A glutamate on a helix lay at the heart of this site, surrounded by the second heavy-chain loop of an antibody Fv. It belonged to our target, a tail assembly chaperone from Staphylococcaceae. Nothing here was measured: every structure and binding effect was a computed prediction.

The target sequence was: MQINYKGKQLELSFGFRFINTIDRINGTRMEQDGQNLNFGSGLESFVPMLQTGSPVLVGRAILAATQHHKKAPTMDDLDEILNDIADNVGLQEFADEIIEELGKQPMTRKIVSRAVEDELETKKAKKEKK

The starting Fv was: VH: QVQLVQSGAEVKKPGASVKVSCKASGYNALKGNTHWVRQAPGQGLEWMGRIYLYIFTKKYAPRLQDRVTMTRDTSTSTVYMELSSLRSEDTAVYYCARYINDEEVYWGQGTTVTVSS VL: DVVMTQSPLSLPVTLGQPASISCKSSQSLLSYYGDIRLNWFQQRPGQSPRRLIYWASNRQSGVPDRFSGSGSGTDFTLKISRVEAEDVGVYYCMQDLQFPPTFGQGTRLEIK

Structure prediction before any mutation:
């Protein structure tokens, strides 16, 4: 999985470095929910949030997935990167592909499956009560 | 504006591989995704997989996952579908379809692949 | 896999008369985003398939007004208000909500 950045194809990495970065950004929110003695990874909360296709969350995923490059994108580069993705793929479609890549990896496969399934069941339950 | 031209018909023996090409002409060679669908003689349609060209991500039907490979050549605006370990039940017309967005969909003319001993 | 069941499988129609094709899914096709992920395809004799309807009711660009799609949940219908000679072919419904995408068996439309 790759993006174009400054005329180069930049490979996205969803390995431990990505997971560790997402945990630092989102893990504090999971720990601050306070009553949960189960400290899920920041990835468990990030995946359902990423499903909304939000430019902010897609941007955070890109920064976390590219930080291993010597000339990695910064926050200042995201406008061009996100607009380019929106024009060539779609932000929602790109977010779905990130979730798919995470679902393929042994380290994140079960976490992704559980997060996606739980969110879908919650939305079905809300629609049924109406 | 966009036209998809597929490679010509092929005859293969069981156990061989086939690589079908789908070349796009016109605007923006990397925009959107390309799907592959096949149709056995007298049968319905079967989805095989798809490739996003810009981000280079792929998804394959579980029944074919171990035998199908999709690739691209950005310099020629061409997408490839390779099916290995061919069987007689793989005899079909193979179609590529390019989705630029929800409203712009283009189809190749189809490629007949015949697997016979 | 989501099973898509079409009826009828064969549909002889007189020119100028309406036609209706039913498609039933084994699961709801309502997406997380509220879209109904049901598509209709037409394959004329000797031609590639083409999409007529996407998301249950949206006509593809260049598709005549006589084609309309409707339905929700698991029950869907493609209607042709007045069948023309060029409408001869096989019609497929397809879902793209649950992986993998799956097609119905097809409905062969023929002129009597």
């Amino acid at each position: 999985m790759q993006i174009n950045y400054k005329g180069k194809q930049l490979e996205l990495s969803f390995g431990f470095r990505f997971i560790n970065t997402i945990d630092r950004i989102n893990g504090t929110r999971m720990e601050q929910d306070g009553q949960n003695l189960n400290f899920g990874s920041g990835l468990e909360s990030f995946v359902p949030m990423l499903q909304t296709g939000s430019p902010v969350l897609v941007g955070r995923a890109i920064l976390a997935a590219t930080q291993h490059h010597k000339k990695a994108p910064t926050m200042d580069d995201l406008d061009e990167i996100l607009n380019d993705i929106a024009d060539n793929v779609g932000l929602q479609e790109f977010a779905d592909e990130i979730i798919e890549e995470l679902g393929k990896q042994p380290m994140t496969r079960k976490i992704v499956s559980r997060a996606v399934e739980d969110e879908l069941e919650t939305k079905k339950a809300k629609k049924e009560k109406k | 504006q966009v036209q998809l031209v597929q490679s010509g018909a092929e005859v293969k023996k069981p156990g061989a591989s086939v690589k079908v090409s789908c070349k796009a002409s016109g605007y923006n060679a990397l925009k959107g995704n390309t799907h592959w669908v096949r149709q056995a003689p007298g049968q319905g349609l079967e989805w095989m997989g798809r490739i996003y060209l810009y981000i280079f991500t792929k998804k394959y039907a579980p029944r074919l996952q171990d035998r199908v490979t999709m690739t691209r050549d950005t310099s020629t605006s061409t997408v490839y579908m390779e099916l290995s370990s061919l069987r007689s039940e793989d005899t079909a017309v193979y179609y590529c379809a390019r989705y630029i967005n929800d409203e712009e969909v283009y189809w190749g003319q189809g490629t007949t692949v015949t697997v016979s001993s | 896999d989501v099973v898509m069941t079409q009826s009828p499988l064969s549909l002889p129609v007189t020119l100028g008369q309406p036609a209706s094709i039913s498609c039933k899914s084994s699961q709801s096709l309502l997406s997380y985003y509220g879209d109904i992920r049901l598509n209709w395809f037409q394959q004329r004799p000797g031609q590639s398939p083409r999409r007529l309807i996407y998301w249950a009711s949206n006509r593809q660009s260049g598709v005549p007004d006589r084609f309309s799609g409707s339905g929700s949940g698991t029950d869907f219908t493609l209607k042709i208000s007045r069948v023309e000679a060029e409408d001869v072919g096989v019609y497929y419904c397809m879902q793209d909500l649950q992986f993998p995408p799956t097609f119905g068996q097809g409905t062969r439309l023929e002129i009597k």

I will mark binder residues VH or VL and leave target residues unprefixed, numbering each chain sequentially rather than by an antibody scheme. Our glutamate was E97. In CDR-H2, VH R50 formed a salt bridge with it, VH T57 hydrogen-bonded to it, and VH Y52 and VH I55 rested against it. CDR-L1, meanwhile, reached Q51, Q92, E119 and K123. A script chose the mutations, building each variant on the best design so far, which I call the template.

Let us begin with VH I55F + VH K59N. The isoleucine touched V89, F94 and E97 and paired its backbone with that of Q2, while the lysine formed a salt bridge with E100. Predicted binding was greatly diminished, and the Fv could not be placed reliably. An oversized ring or the lost charge might have been responsible, but the pair did not separate them.

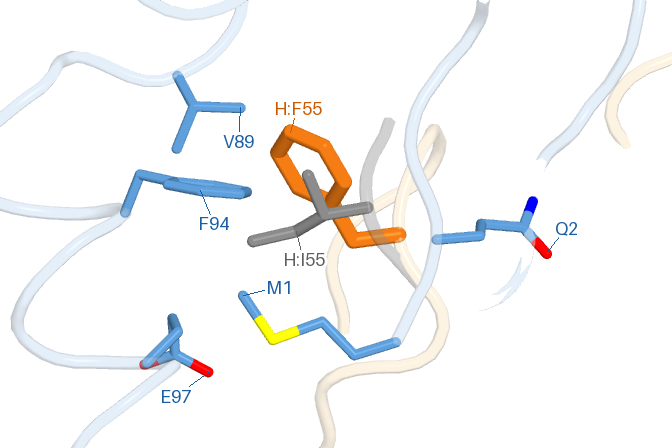
VH I55F is overlaid on the earlier pose near M1, Q2, V89, F94 and E97, with the old side chain gray, the new one orange and target residues blue. Each close-up shows one of several predicted models, with close polar atoms joined by dashes; the discussion ignores those that don't recur across predictions.

VH Y52R replaced a ring that lay against V89, E93 and E97. It probably impaired binding severely. No trustworthy pose emerged, so I can only infer that a flexible, charged side chain was a poor substitute for aromatic packing, even beside glutamates.

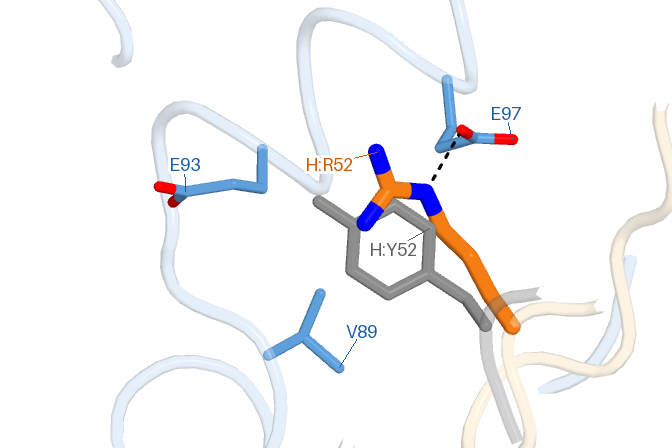
VH Y52R is shown with V89, E93 and E97.

VL Y33H changed a tyrosine that hydrogen-bonded to Q92 and the backbone of Q51. The computed verdict was improved binding, and this variant became the template. Histidine stayed against Q92 and hydrogen-bonded to D96, as VL Y32 now did too. VL L30 settled onto K123 and K124, although VL Y32 lost its packing on K123 and VH Y54 its bond to D84. The smaller ring may have let CDR-L1 seat better.

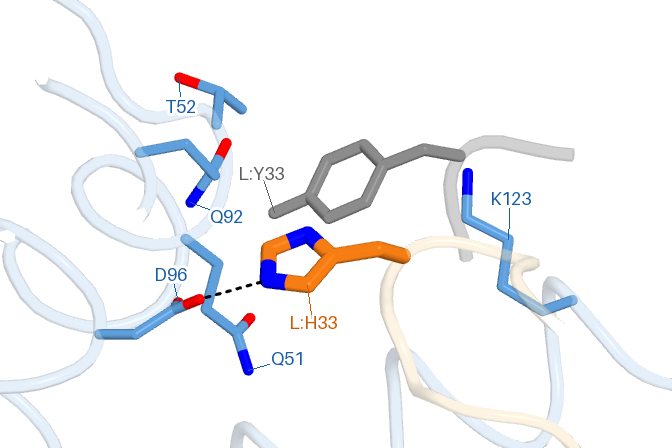
VL Y33H is shown with Q51, Q92, D96 and K123.

VH F56L + VH D102R altered a phenylalanine resting on Q2 and a CDR-H3 aspartate with no lasting target contact. After these mutations, the binder was predicted to bind tighter, and both were carried forward. Leucine still touched Q2 and arginine found no steady partner, so the contacts did not explain the gain.

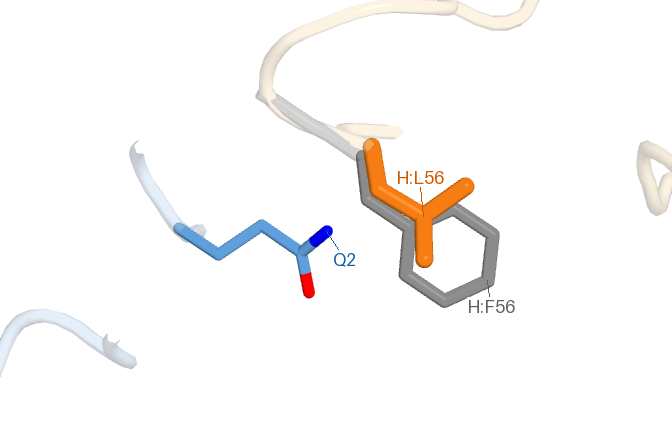
VH F56L is shown beside Q2.

Next we examined VH L56F + VL Y32R. The leucine touched Q2; the tyrosine lay against Q51, V116, E119 and L120 and hydrogen-bonded to D96. Modelled binding was diminished. Phenylalanine kept the Q2 contact, while arginine formed a salt bridge with D96 but left V116 and L120. VL H33 also lost its bond to D96, and VL L30 slipped off K123 and K124. That rearrangement may have outweighed the salt bridge, though the VH reversion could have contributed.

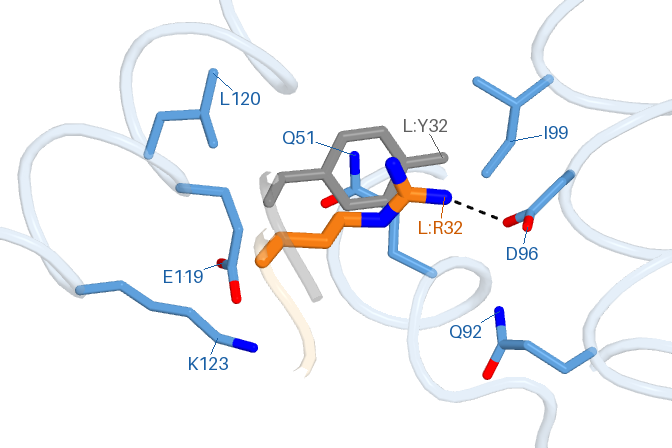
VL Y32R is shown with Q51, D96, E119, L120 and K123.

VH N28S + VL Y32I changed the same tyrosine along with a CDR-H1 asparagine that grazed N88. The pair probably made little difference to binding, and the template stayed. Serine still grazed N88. Isoleucine gave up the D96 bond and V116 but held Q51, E119 and L120, while VH Y54 gained a bond to the N4 backbone. This suggested that nonpolar packing could do much of the tyrosine's job.

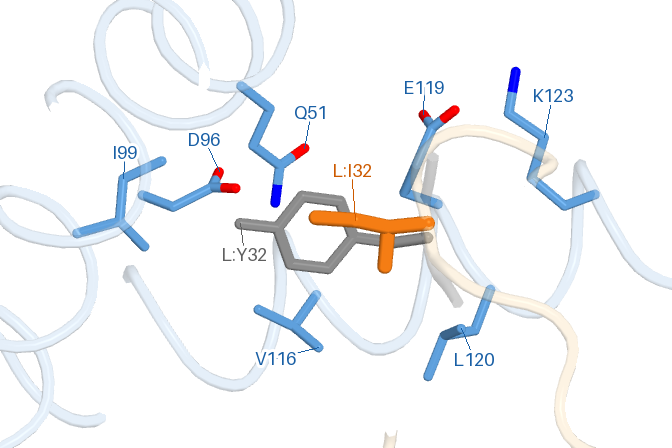
VL Y32I is shown with Q51, D96, V116, E119 and L120.

VH Y54S + VL L30E + VL S31M + VL H33Q involved both sides of the interface. The tyrosine touched N4, N88 and V89, and the leucine K123, K124 and K127. The serine brushed L120 and K123, and the histidine engaged Q92 and D96. The predicted verdict was sharply reduced binding. The Fv shifted, bringing VH S54 to N4 and Q9, VL M31 to Q51 and VL Q33 to T52, and breaking the backbone pairing with Q2. VL E30 held none of the lysines despite its opposite charge. Lost packing was a plausible cause, but no single mutation could be blamed.

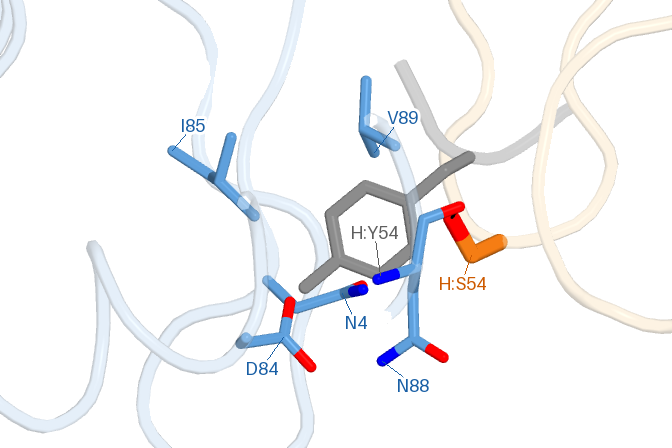
VH Y54S is shown with N4, D84, I85, N88 and V89.

VH I55L moved a methyl branch in the side chain that met V89, F94 and E97. Afterwards, the binder was expected to bind much as before, so the template stood. Leucine kept those contacts and the Q2 pairing and added M1, while VH Y54 gained packing on I3 and hydrogen bonds to N4 and D84. Apparently either isomer fitted, and the extra contacts brought no clear benefit.

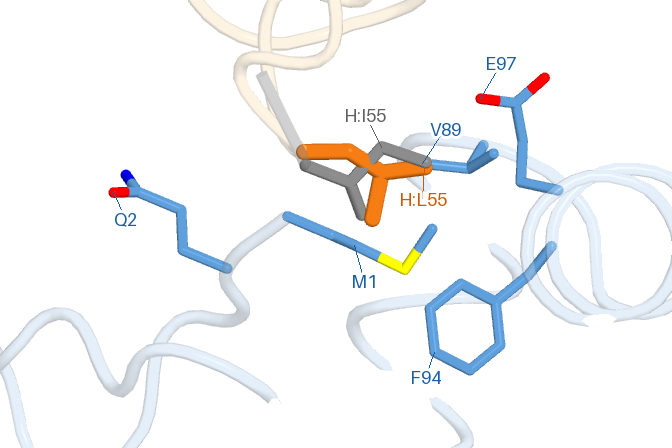
VH I55L is shown with M1, Q2, V89, F94 and E97.

We then examined VH N33Q + VH I55L + VL S31D + VL L97V. The isoleucine sat as before, the serine skimmed L120 and K123, and the other two had no steady target partner. Predicted binding was enhanced, and all four entered the template. The new contacts matched those of VH I55L alone, leaving the gain unexplained. VL D31 still made only glancing contact; its charge may have suited the lysine-rich helix, but no variant isolated it.

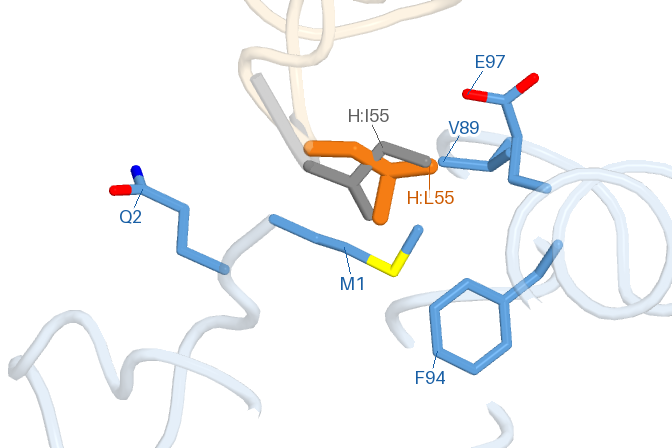
VH I55L is shown in this combination, amid M1, Q2, V89, F94 and E97.

VH T57Y enlarged the threonine that touched M1 and hydrogen-bonded to E97. It probably impaired binding badly. Tyrosine bonded to both E97 and E101, but VH L55 lost its packing on M1 and E97, and VH K59 came close to the like-charged K104. The ring seemed to win its contacts at its neighbours' expense.

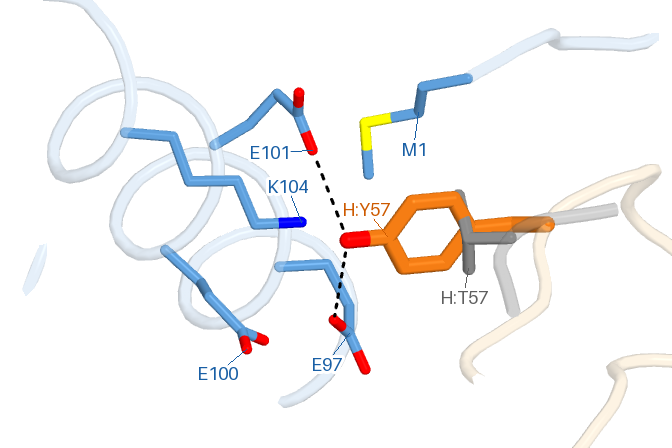
VH T57Y is shown with M1, E97, E100, E101 and K104.

VL Y32K, on its own, replaced the tyrosine spanning Q51, D96, V116, E119 and L120. The modelled verdict was reduced binding. Lysine kept Q51, formed a salt bridge with D96 and made a backbone hydrogen bond with K123, but abandoned V116, E119 and L120. Recall that arginine also lost L120, whereas isoleucine retained it. Packing on this helix appeared to matter more than pairing charges with D96.

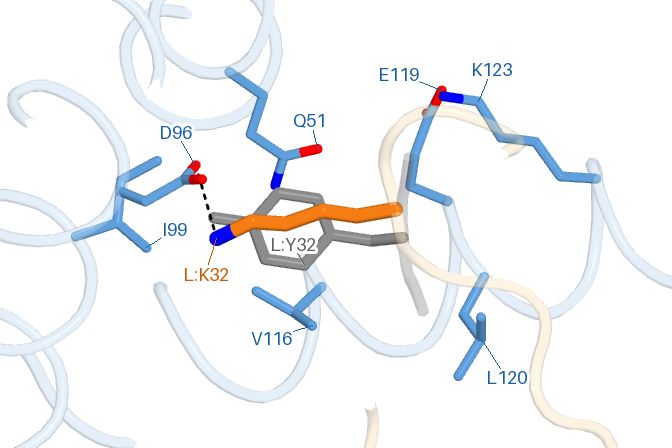
VL Y32K is shown with Q51, D96, V116, E119, L120 and K123.

VH L55I + VH L56F + VL Y32R + VL Q60E changed that tyrosine again, the leucines covering M1, Q2, V89, F94 and E97, and a CDR-L2 glutamate without stable target contact. After these mutations, the binder was predicted to bind far more loosely. Arginine paired with D96 but packed only on Q51, VH I55 lacked the M1 contact, and VH Y54 lost I3 and I85. Packing losses on both chains may have added up.

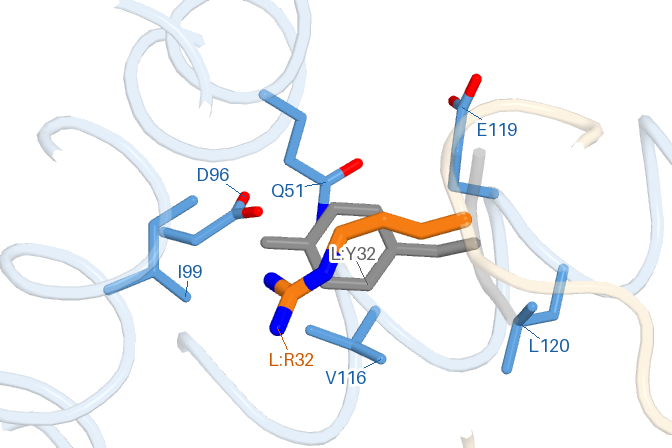
VL Y32R is shown with Q51, D96, V116, E119 and L120.

We also examined VL G34Q, at a glycine just within reach of K123 and K127. Computed binding was diminished. Glutamine leaned on K123, but VL L30 lost its hold on K123, K124 and K127. Glycine's small size or backbone freedom probably allowed the loop to present that leucine.

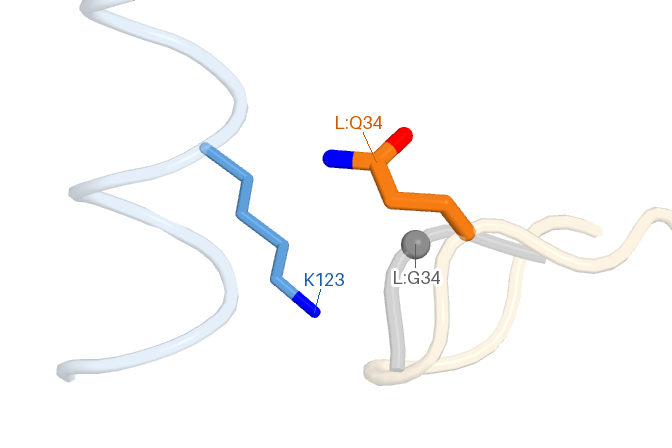
VL G34Q is shown beside K123.

VL I36V trimmed a side chain that only brushed K127. It probably made no real difference to binding and was not kept. Valine brushed K127 too, and VH N28 gained a hydrogen bond to N88. This peripheral position seemed to have little packing to lose.

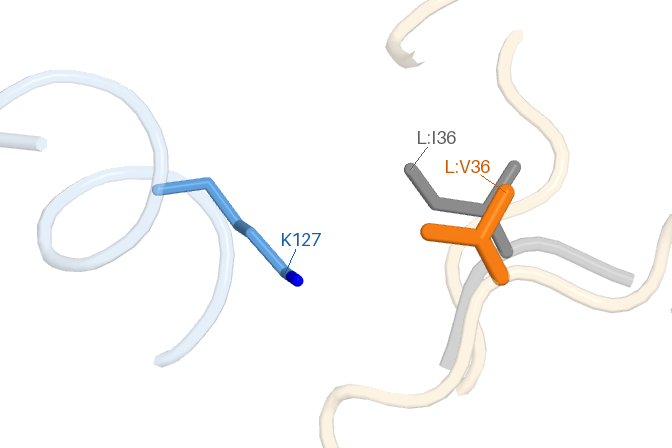
VL I36V is shown beside K127.

Now consider VH Y54F + VH T57K + VL L30W + VL D31I. The tyrosine nestled among I3, I85, N88 and V89 and bonded to N4 and D84, and the threonine engaged M1 and E97. The leucine lay along K123, K124 and K127, and the aspartate skimmed L120 and K123. The predicted verdict was greatly reduced binding. Phenylalanine lost the hydrogen bonds, tryptophan traded the lysines for L120, isoleucine found no partner, and VL Y32 lost L120. Lysine formed salt bridges with E97, E100 and E101 but approached K104. Whichever mutation cost most, those bridges apparently could not compensate.

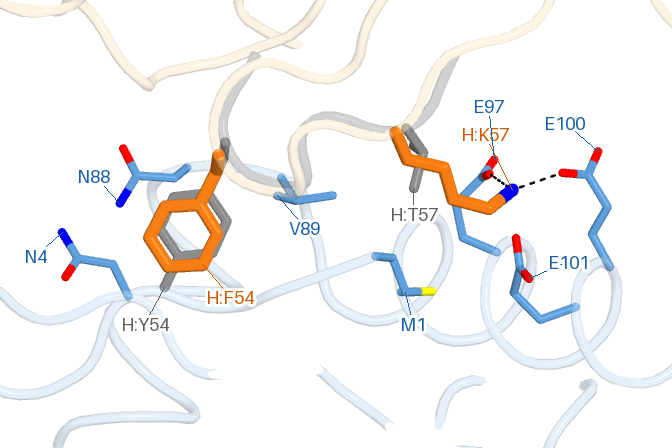
VH Y54F + VH T57K is shown with M1, N4, N88, V89, E97, E100 and E101.

The best design therefore carried VH N33Q + VH I55L + VH F56L + VH D102R + VL S31D + VL Y33H + VL L97V. Its interface was modelled with confidence, and it was predicted to bind far better than the start.

Its sequence was: VH: QVQLVQSGAEVKKPGASVKVSCKASGYNALKGQTHWVRQAPGQGLEWMGRIYLYLLTKKYAPRLQDRVTMTRDTSTSTVYMELSSLRSEDTAVYYCARYINREEVYWGQGTTVTVSS VL: DVVMTQSPLSLPVTLGQPASISCKSSQSLLDYHGDIRLNWFQQRPGQSPRRLIYWASNRQSGVPDRFSGSGSGTDFTLKISRVEAEDVGVYYCMQDVQFPPTFGQGTRLEIK

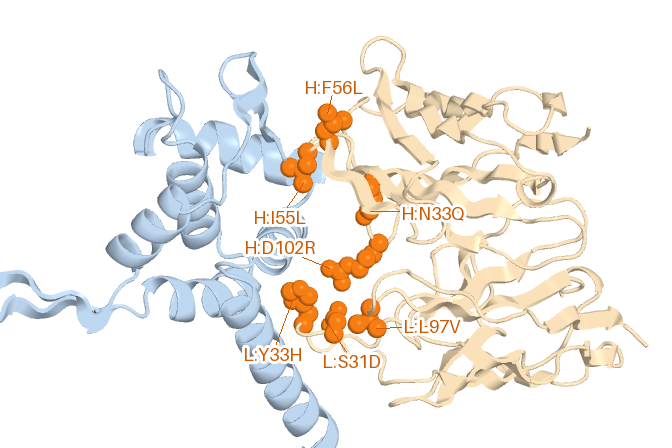
The final complex is shown with the target pale blue, the binder pale orange and side chains differing from the start as orange spheres.

So what did this target want? In CDR-H2, the predictions favored VH R50 and a small hydrogen-bonding VH T57 at E97, with VH K59 opposite E100. They favored tyrosines at VH 52 and 54 around V89, and a branched aliphatic residue at VH 55, against F94 and backbone-paired with Q2. VH L56 covered Q2, and the VH G32 backbone held N88. Several of these were never varied alone, and VH R50 and VH G32 not at all.

In CDR-L1, the predictions favored histidine at VL 33 beside Q92 and D96, an uncharged packing residue at VL 32 reaching L120, leucine at VL 30 along the lysines, and glycine at VL 34. They disfavored positive charge at VH 52 or VL 32 and bulk at VH 57. Charged as this surface was, a new salt bridge or hydrogen bond was generally predicted to be a poor trade for established packing.